Side-chain replacements in a minibinder against a SEL1-like repeat protein

The binder covered a surface of helices and adjoining loops on a SEL1-like repeat protein from Alphaproteobacteria, where hydrophobic side chains lay among charged and polar ones. All structures and outcomes here came from computational prediction, and none was measured in a laboratory.

Target sequence: MLKSIIRNSILSVGLFMTIGSLANASTHDMIPNIDDQKIVDFEYFERKQDRCLEAFSRSEFEVAFAICTPLAKIGFRDAQLVTGLLYAYGEGTDKNLQRAKIWLMEALKNGREDAAQALSEFGMD

Starting binder, 75 residues: MNEFIELVLDDMGVNEEDAEKFINIVEELLKEYKGKKLSELTSEELEKLYEKFKERVPHPVSFEQFLAIVYAVQD

The binder met this surface mainly with its first and fourth helices. Each trial made replacements in the template, meaning the best design so far, and was judged against it.

Trial 1 combined p.Phe4Leu, p.Glu47Gln, p.Glu51Lys and p.Asp75Gly, which were predicted to be tolerated. In helix 1, Leu4 kept the phenylalanine's contacts with the target's Ile102 and Trp103 but no longer reached Glu106. Gly75, at the binder's C terminus, gave up a salt bridge and backbone hydrogen bond to target Lys109, while also removing a negative charge near Glu106, so loss and relief may have offset each other. The two helix 3 positions had little or no target contact. The binder shifted, and the starting design remained the template.

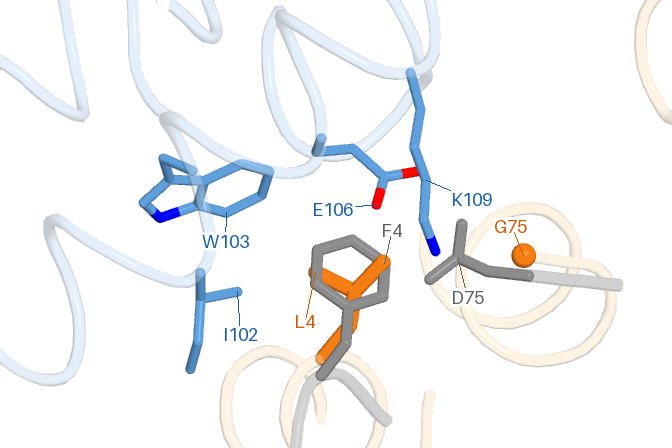
Binder replacements p.Phe4Leu and p.Asp75Gly with target Ile102, Trp103, Glu106 and Lys109; close-ups show old side chains in gray, new ones in orange and target residues in blue. Throughout, dashed lines are the polar contacts of just the one model drawn; the discussion ignores those that don't recur across predictions.

Trial 2 placed p.Ser43His and p.Glu51Asp in helix 3, with no real change in expected binding. Ser43 had grazed the target's Val40, whereas His43 found no lasting partner, and position 51 stayed out of contact. The binder moved, but there had apparently been little to lose at either position. The template was unchanged.

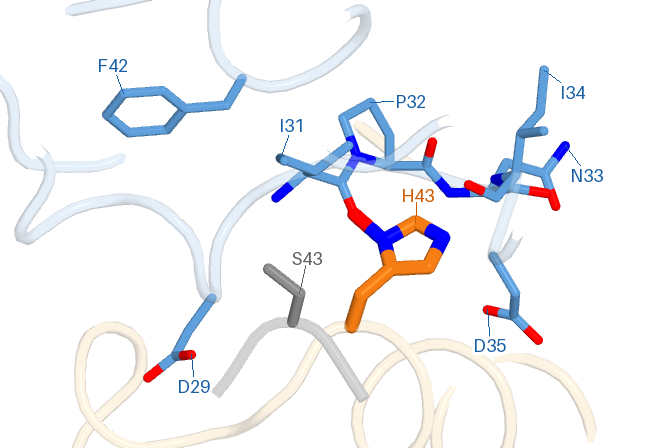
Binder p.Ser43His with target Ile31, Pro32, Asn33 and Phe42.

Trial 3 carried p.Phe4Ile, p.Phe63Val, p.Ala68Arg and p.Tyr71Trp, and the variant was expected to be a far weaker binder. In helix 4, Tyr71 had rested against the target's Ile74, Gly75 and Glu106 and hydrogen-bonded to Gln80, Glu106 and Asn110. Tryptophan kept the packing without those bonds. Arg68 put a positive charge beside target Lys73, Val63 traded target Val40 for Ile39, and Ile4 lost Glu106. The salt bridges of helix 1 also rearranged. The missing hydrogen bonds and the repulsion were both plausible causes, and the variant was dropped.

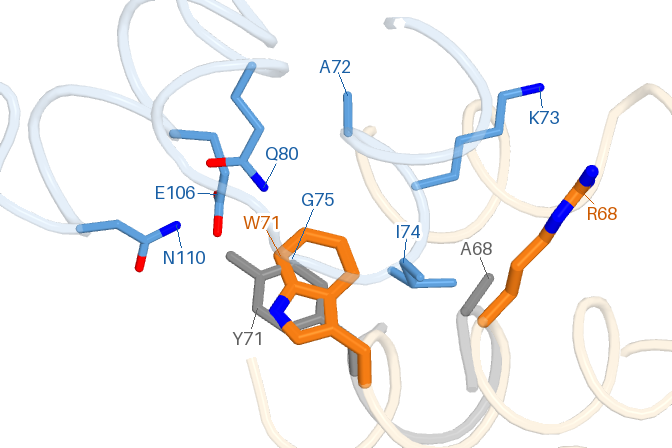
Binder p.Tyr71Trp and p.Ala68Arg with target Lys73, Ile74, Gln80, Glu106 and Asn110.

In trial 4, p.Ser43Val with p.Tyr71Gln was predicted to diminish binding sharply. Val43 only brushed the target's Gln37 and Val40. Gln71 still touched target Ile74 and Gly75 but made none of the tyrosine's hydrogen bonds, and the binder shifted. Glutamine is polar, but probably lacked the reach and rigidity to engage the same partners. Neither replacement was kept.

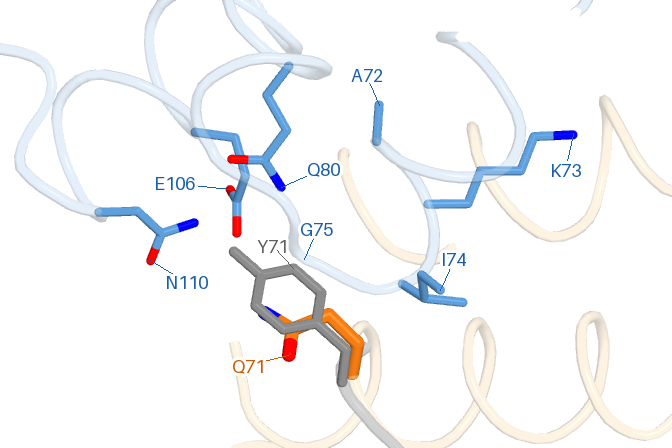
Binder p.Tyr71Gln with target Ile74, Gly75, Gln80, Glu106 and Asn110.

The pair in trial 5, p.Glu51Asp and p.Asp75Asn, was expected to hurt. Position 51 again had no partner. Neutral Asn75 kept the backbone hydrogen bond to target Lys109 but lost both the salt bridge and the repulsion with Glu106. Since Asp51 had been tolerated earlier, suspicion fell on Asn75, yet Gly75 had lost the same bridge in a tolerated variant. The contacts did not settle the matter, and the template stayed.

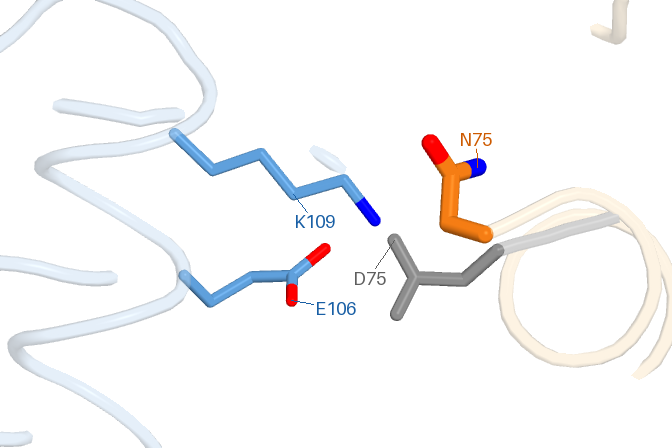
Binder p.Asp75Asn with target Glu106 and Lys109.

Trial 6 introduced p.Glu3Gln, p.Phe4Asn, p.Val8Ala and p.Asp75Ser, giving what was expected to be a weaker binder. Gln3 and Ala8 contacted the target much as before, while Ser75 only skimmed its Glu106 and Lys109. Asn4 hydrogen-bonded to Glu106 but abandoned target Ile102 and Trp103, likely a poor exchange on a hydrophobic patch. The binder shifted, its Leu7 and Asp10 picking up target Lys73 as its Asp11 lost the bridge to Arg99. The set was discarded.

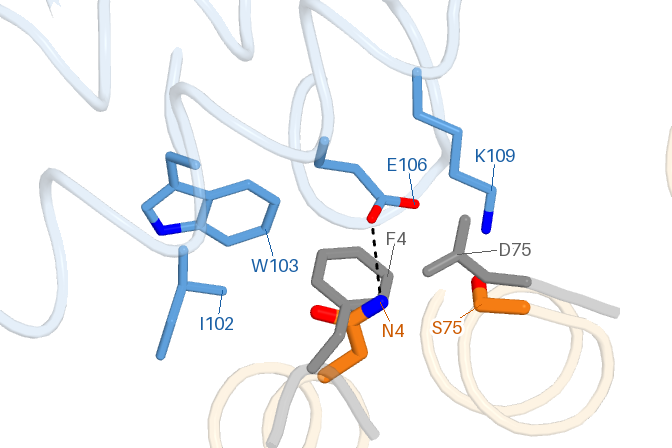
Binder p.Phe4Asn and p.Asp75Ser with target Ile102, Trp103, Glu106 and Lys109.

For trial 7, p.Leu7Glu, p.Asp11Glu, p.Ser43Trp and p.Tyr71Lys were predicted to be severely damaging. The variant could not be placed reliably on the target, so its contacts were unknown. In the template, Leu7 lay against the target's Arg99, Ile102 and Trp103, and Asp11 formed salt bridges with Lys73 and Arg99. Putting charges in place of both Leu7 and Tyr71 may have undermined the two helices at once. Nothing was carried forward.

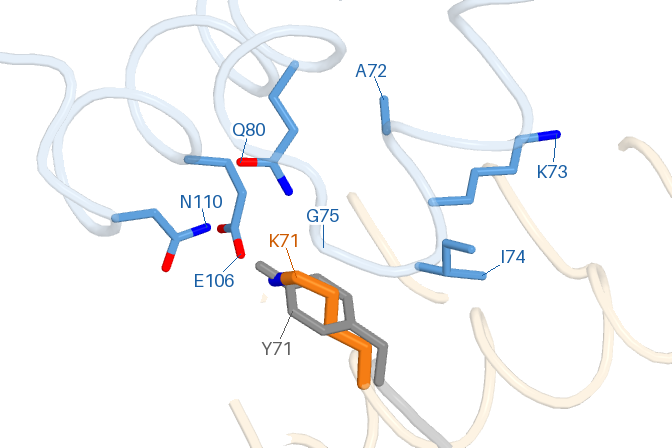
Binder p.Tyr71Lys, laid onto the template's pose, with target Ile74, Gln80, Glu106 and Asn110.

Trial 8 paired p.Asn2Ser with p.Leu7Met and was predicted to boost binding. Position 2, in the N-terminal loop, had no stable contact either way. Met7 met the same target residues as leucine, Arg99, Ile102 and Trp103, while binder Asp75 lost its backbone hydrogen bond to Lys109. Flexible methionine may have fitted the patch more closely, though the contacts alone did not explain the gain or show which replacement supplied it. This variant became the template.

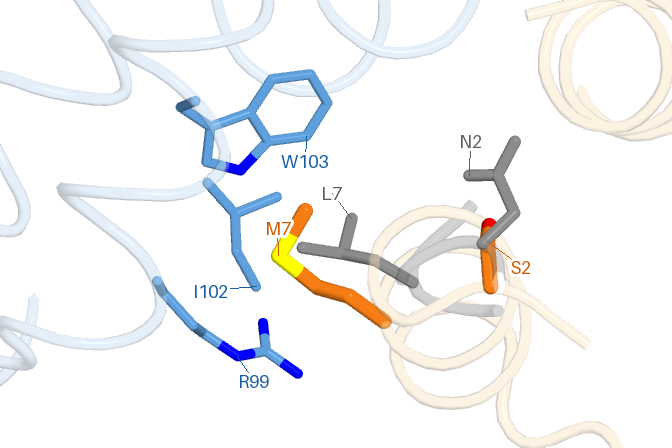
Binder p.Leu7Met and p.Asn2Ser, with target Arg99, Ile102 and Trp103.

Trial 9 made p.Leu38Val and p.Ser39Ala in the loop before helix 3, and binding was predicted to diminish. Leu38 had leaned on the target's Ile74, which the shorter valine did not reach, and Ala39 lost the serine's faint touch on target Pro32. Binder Asp75 regained its backbone hydrogen bond, evidently without making up the difference. The lost hydrophobic contact seemed the likelier cause, and the template was retained.

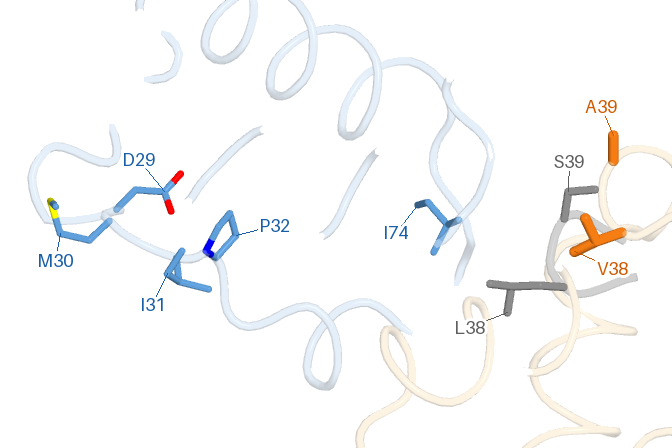
Binder p.Ser39Ala and p.Leu38Val with target Ile31, Pro32 and Ile74.

Trial 10 brought together p.Leu38Ala, p.Leu41Met, p.Phe63Tyr and p.Asp75Asn, which were expected to hurt badly. Ala38 also fell short of target Ile74, and Asn75 exchanged the salt bridge to Lys109 for a backbone hydrogen bond. Tyr63 stayed on target Val40, and loop position 41 remained out of contact. The changes at 38 and 75 both echoed earlier setbacks and may have added up. All were dropped.

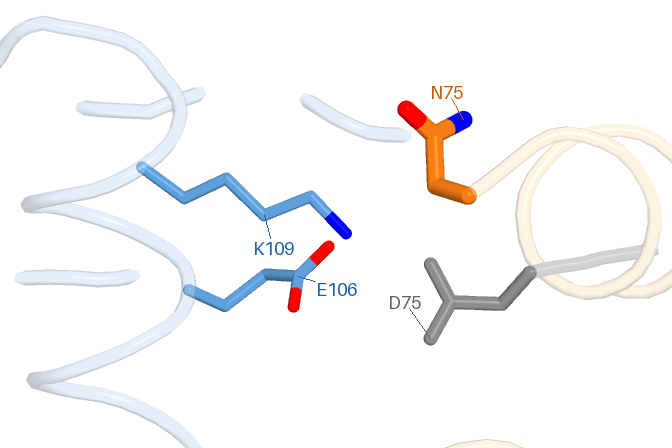
Binder p.Asp75Asn with target Glu106 and Lys109.

In trial 11, p.Glu3Asp and p.Phe63Tyr left predicted binding about level. The shorter Asp3 still touched the target's Ile102 but lost a hydrogen bond that Glu3 made to Gln98 in this template. Tyr63 drifted off target Val40, while binder Asp75 recovered its backbone bond to Lys109. Neither lost contact appeared essential, and the template stood.

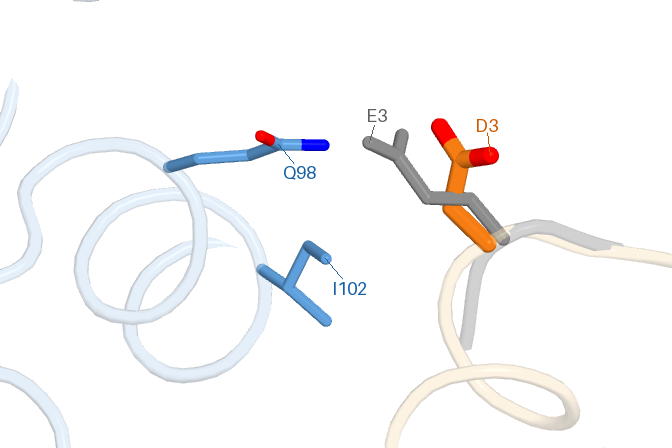
Binder p.Glu3Asp with target Gln98 and Ile102.

Trial 12 tested p.Glu40Trp with p.Tyr71Phe, a combination predicted to be highly damaging. Binder loop position 40 lost only a glancing contact with target Asn33. Phe71 stayed against the target's Ile74 and Gly75 but left Lys73 and, lacking a hydroxyl, made no hydrogen bonds to Gln80, Glu106 or Asn110. Binder Leu38 also came off Ile74. This suggested that the ring alone was insufficient, although Trp40 could have contributed. The pair was not kept.

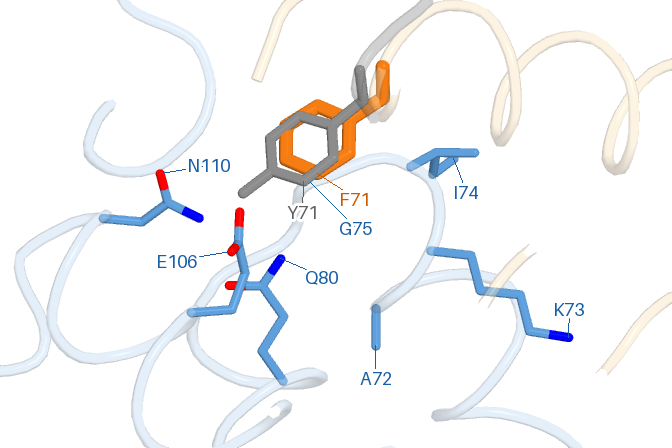
Binder p.Tyr71Phe with target Lys73, Ile74, Gln80, Glu106 and Asn110.

With p.Phe4His, p.Leu46Ile, p.Glu64Tyr and p.Tyr71Phe, trial 13 was expected to yield a much weaker binder. No dependable binding arrangement emerged. In the template, Leu46 of helix 3 touched the target's Val40, and Glu64 of helix 4 hydrogen-bonded to its Tyr44. The variant altered both, removed the Tyr71 hydroxyl again and set a more polar ring at position 4, so the causes could not be separated. The template was left as it was.

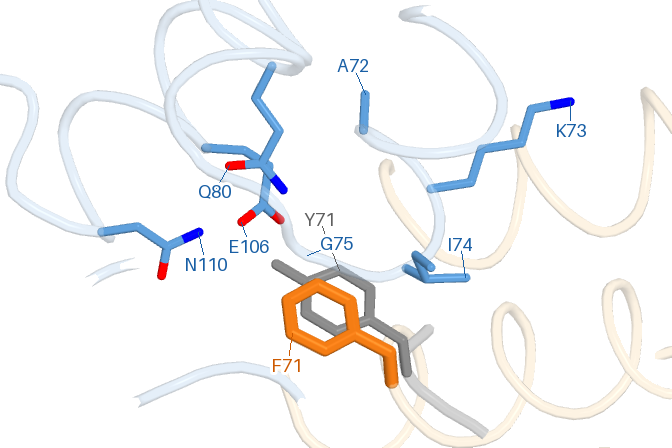
Binder p.Tyr71Phe with target Ile74, Gly75, Gln80, Glu106 and Asn110.

Trial 14 combined p.Phe4Leu, p.Ser39Arg, p.Glu47Ser and p.Phe63Tyr, which were predicted to be advantageous. Where serine had hardly touched target Pro32, Arg39 lay against Phe42 and Phe76, and binder Leu38 gained Phe42 as well. Arginine's long chain and flat, charged tip suit aromatic rings. Tyr63 covered target Ile39 along with Val40, Ser47 brushed Lys38, and Leu4 held Ile102 and Trp103 while losing Glu106. Leu4 and Tyr63 had each appeared before in variants with no gain, making Arg39 an attractive but unproven explanation. The whole set entered the template.

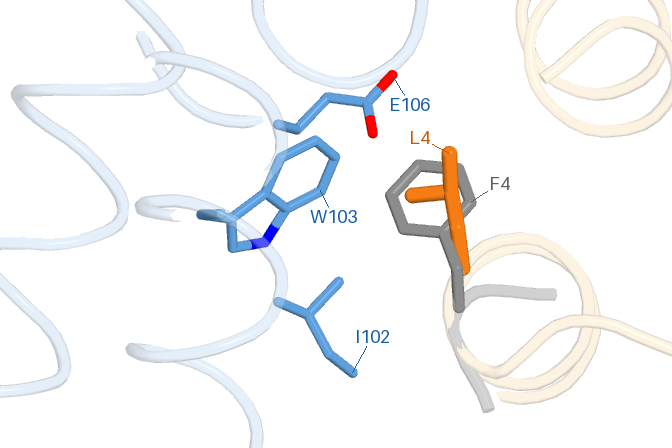
Binder p.Phe4Leu with target Ile102, Trp103 and Glu106.

The replacements of trial 15, p.Glu3Asp and p.Gln74Val, were predicted to be tolerated. Asp3 kept target Ile102, and position 74 of helix 4 had no lasting contact before or after. Binder Asp11 eased away from target Lys73, and Asp75 lost both its bridge to Lys109 and its repulsion with Glu106, again suggesting that these roughly balanced. The template did not change.

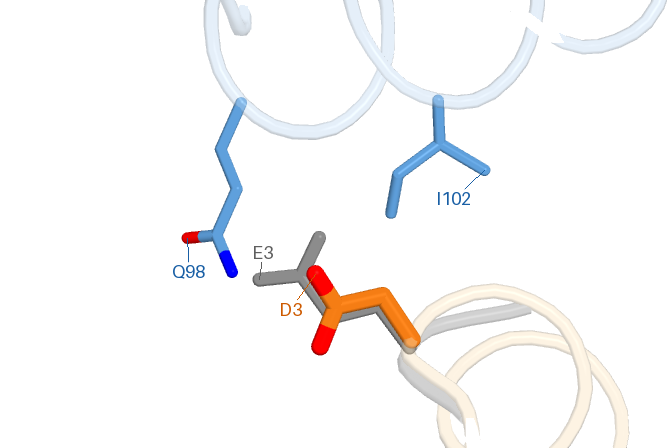
Binder p.Glu3Asp with target Gln98 and Ile102.

Trial 16 applied p.Glu3Asp, p.Asp11Tyr, p.Arg39Lys and p.Tyr71Asn, and binding was predicted to diminish greatly. The binder's position on the target became uncertain. Tyr11 could not supply the aspartate's salt bridges to target Lys73 and Arg99, Lys39 lacked arginine's flat tip, and Asn71 was probably too short to stand in for tyrosine. Only Asp3 had a history of being tolerated. The variant was set aside.

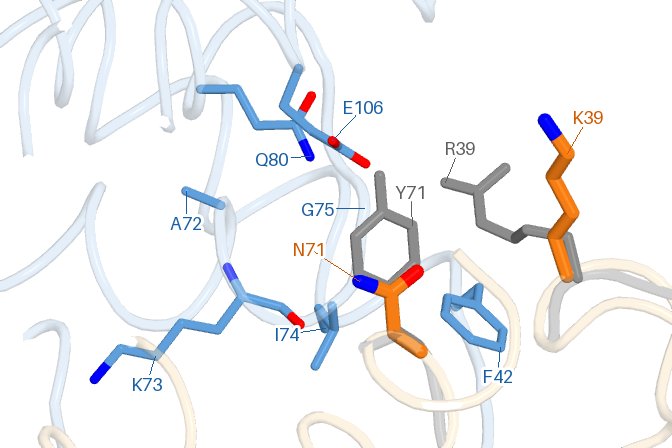
Binder p.Tyr71Asn and p.Arg39Lys, laid onto the template's pose, with target Phe42, Ile74, Gln80 and Glu106.

In trial 17, p.Met7Gln, p.Ser43Trp, p.Ala68Gln and p.Tyr71His were expected to hurt severely. No trustworthy complex was obtained. In this template, Ser43 hydrogen-bonded to the backbone of target Val40, and Ala68 sat against Lys73, so bulkier residues may have crowded both sites. Gln7 brought a polar group to the hydrophobic patch, and His71 lacked tyrosine's reach. None was adopted.

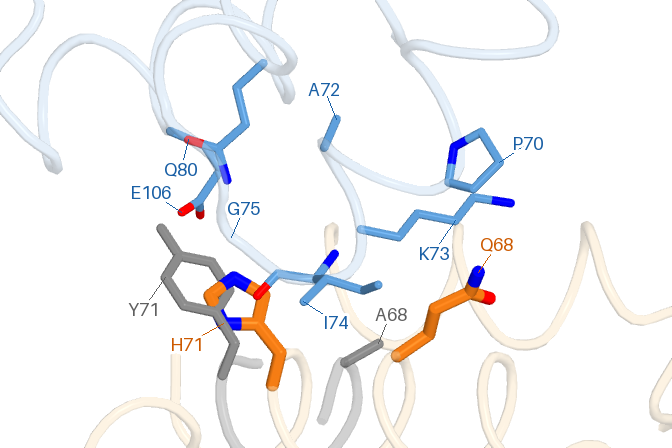
Binder p.Tyr71His and p.Ala68Gln with target Lys73, Ile74, Gln80 and Glu106.

The best design overall was that of trial 14, carrying p.Asn2Ser, p.Phe4Leu, p.Leu7Met, p.Ser39Arg, p.Glu47Ser and p.Phe63Tyr. It was expected to be a far stronger binder than the starting design, and its interface was predicted with confidence.

Final binder: MSELIEMVLDDMGVNEEDAEKFINIVEELLKEYKGKKLRELTSEELSKLYEKFKERVPHPVSYEQFLAIVYAVQD

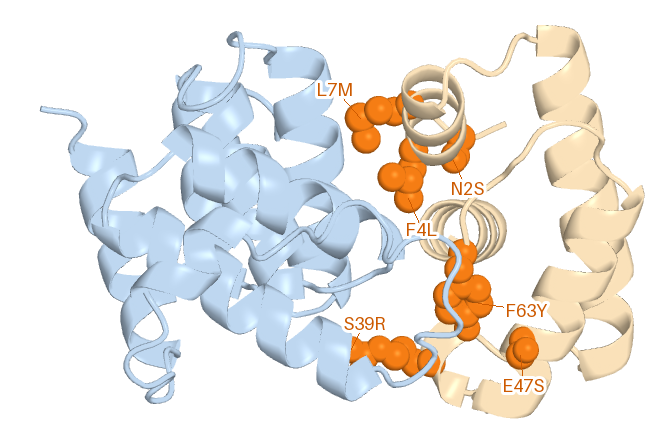
The whole final complex, with the target in pale blue, the binder in pale orange and side chains that differ from the start as orange spheres.

The predictions favored, above all, tyrosine at binder position 71, with its ring against the target's Ile74 and Gly75 and hydrogen bonds to Gln80, Glu106 and Asn110. Every variant that replaced it fared far worse, although each carried other changes too. On helix 1, they favored hydrophobic residues such as Leu4 and Met7 over target Ile102 and Trp103, with Asp10 bridging to Arg99 and Asp11 to both Arg99 and Lys73. In the binder's loop, the preferred combination was Leu38, long enough to reach target Ile74, and Arg39 against Phe42 and Phe76. The best design also kept a small Ser43 bonded to the target's Val40 backbone, an aromatic residue at 63 over Ile39 and Val40, Glu64 and Leu67 against Phe45, and Ala68 beside Lys73. Binder positions 3, 47, 51 and 74 appeared permissive, while the evidence at 75 was mixed. The changes to avoid, judging from combined replacements, were any substitute for Tyr71, polar or charged residues at 4 and 7, a shorter side chain at 38, and bulk or positive charge at 68.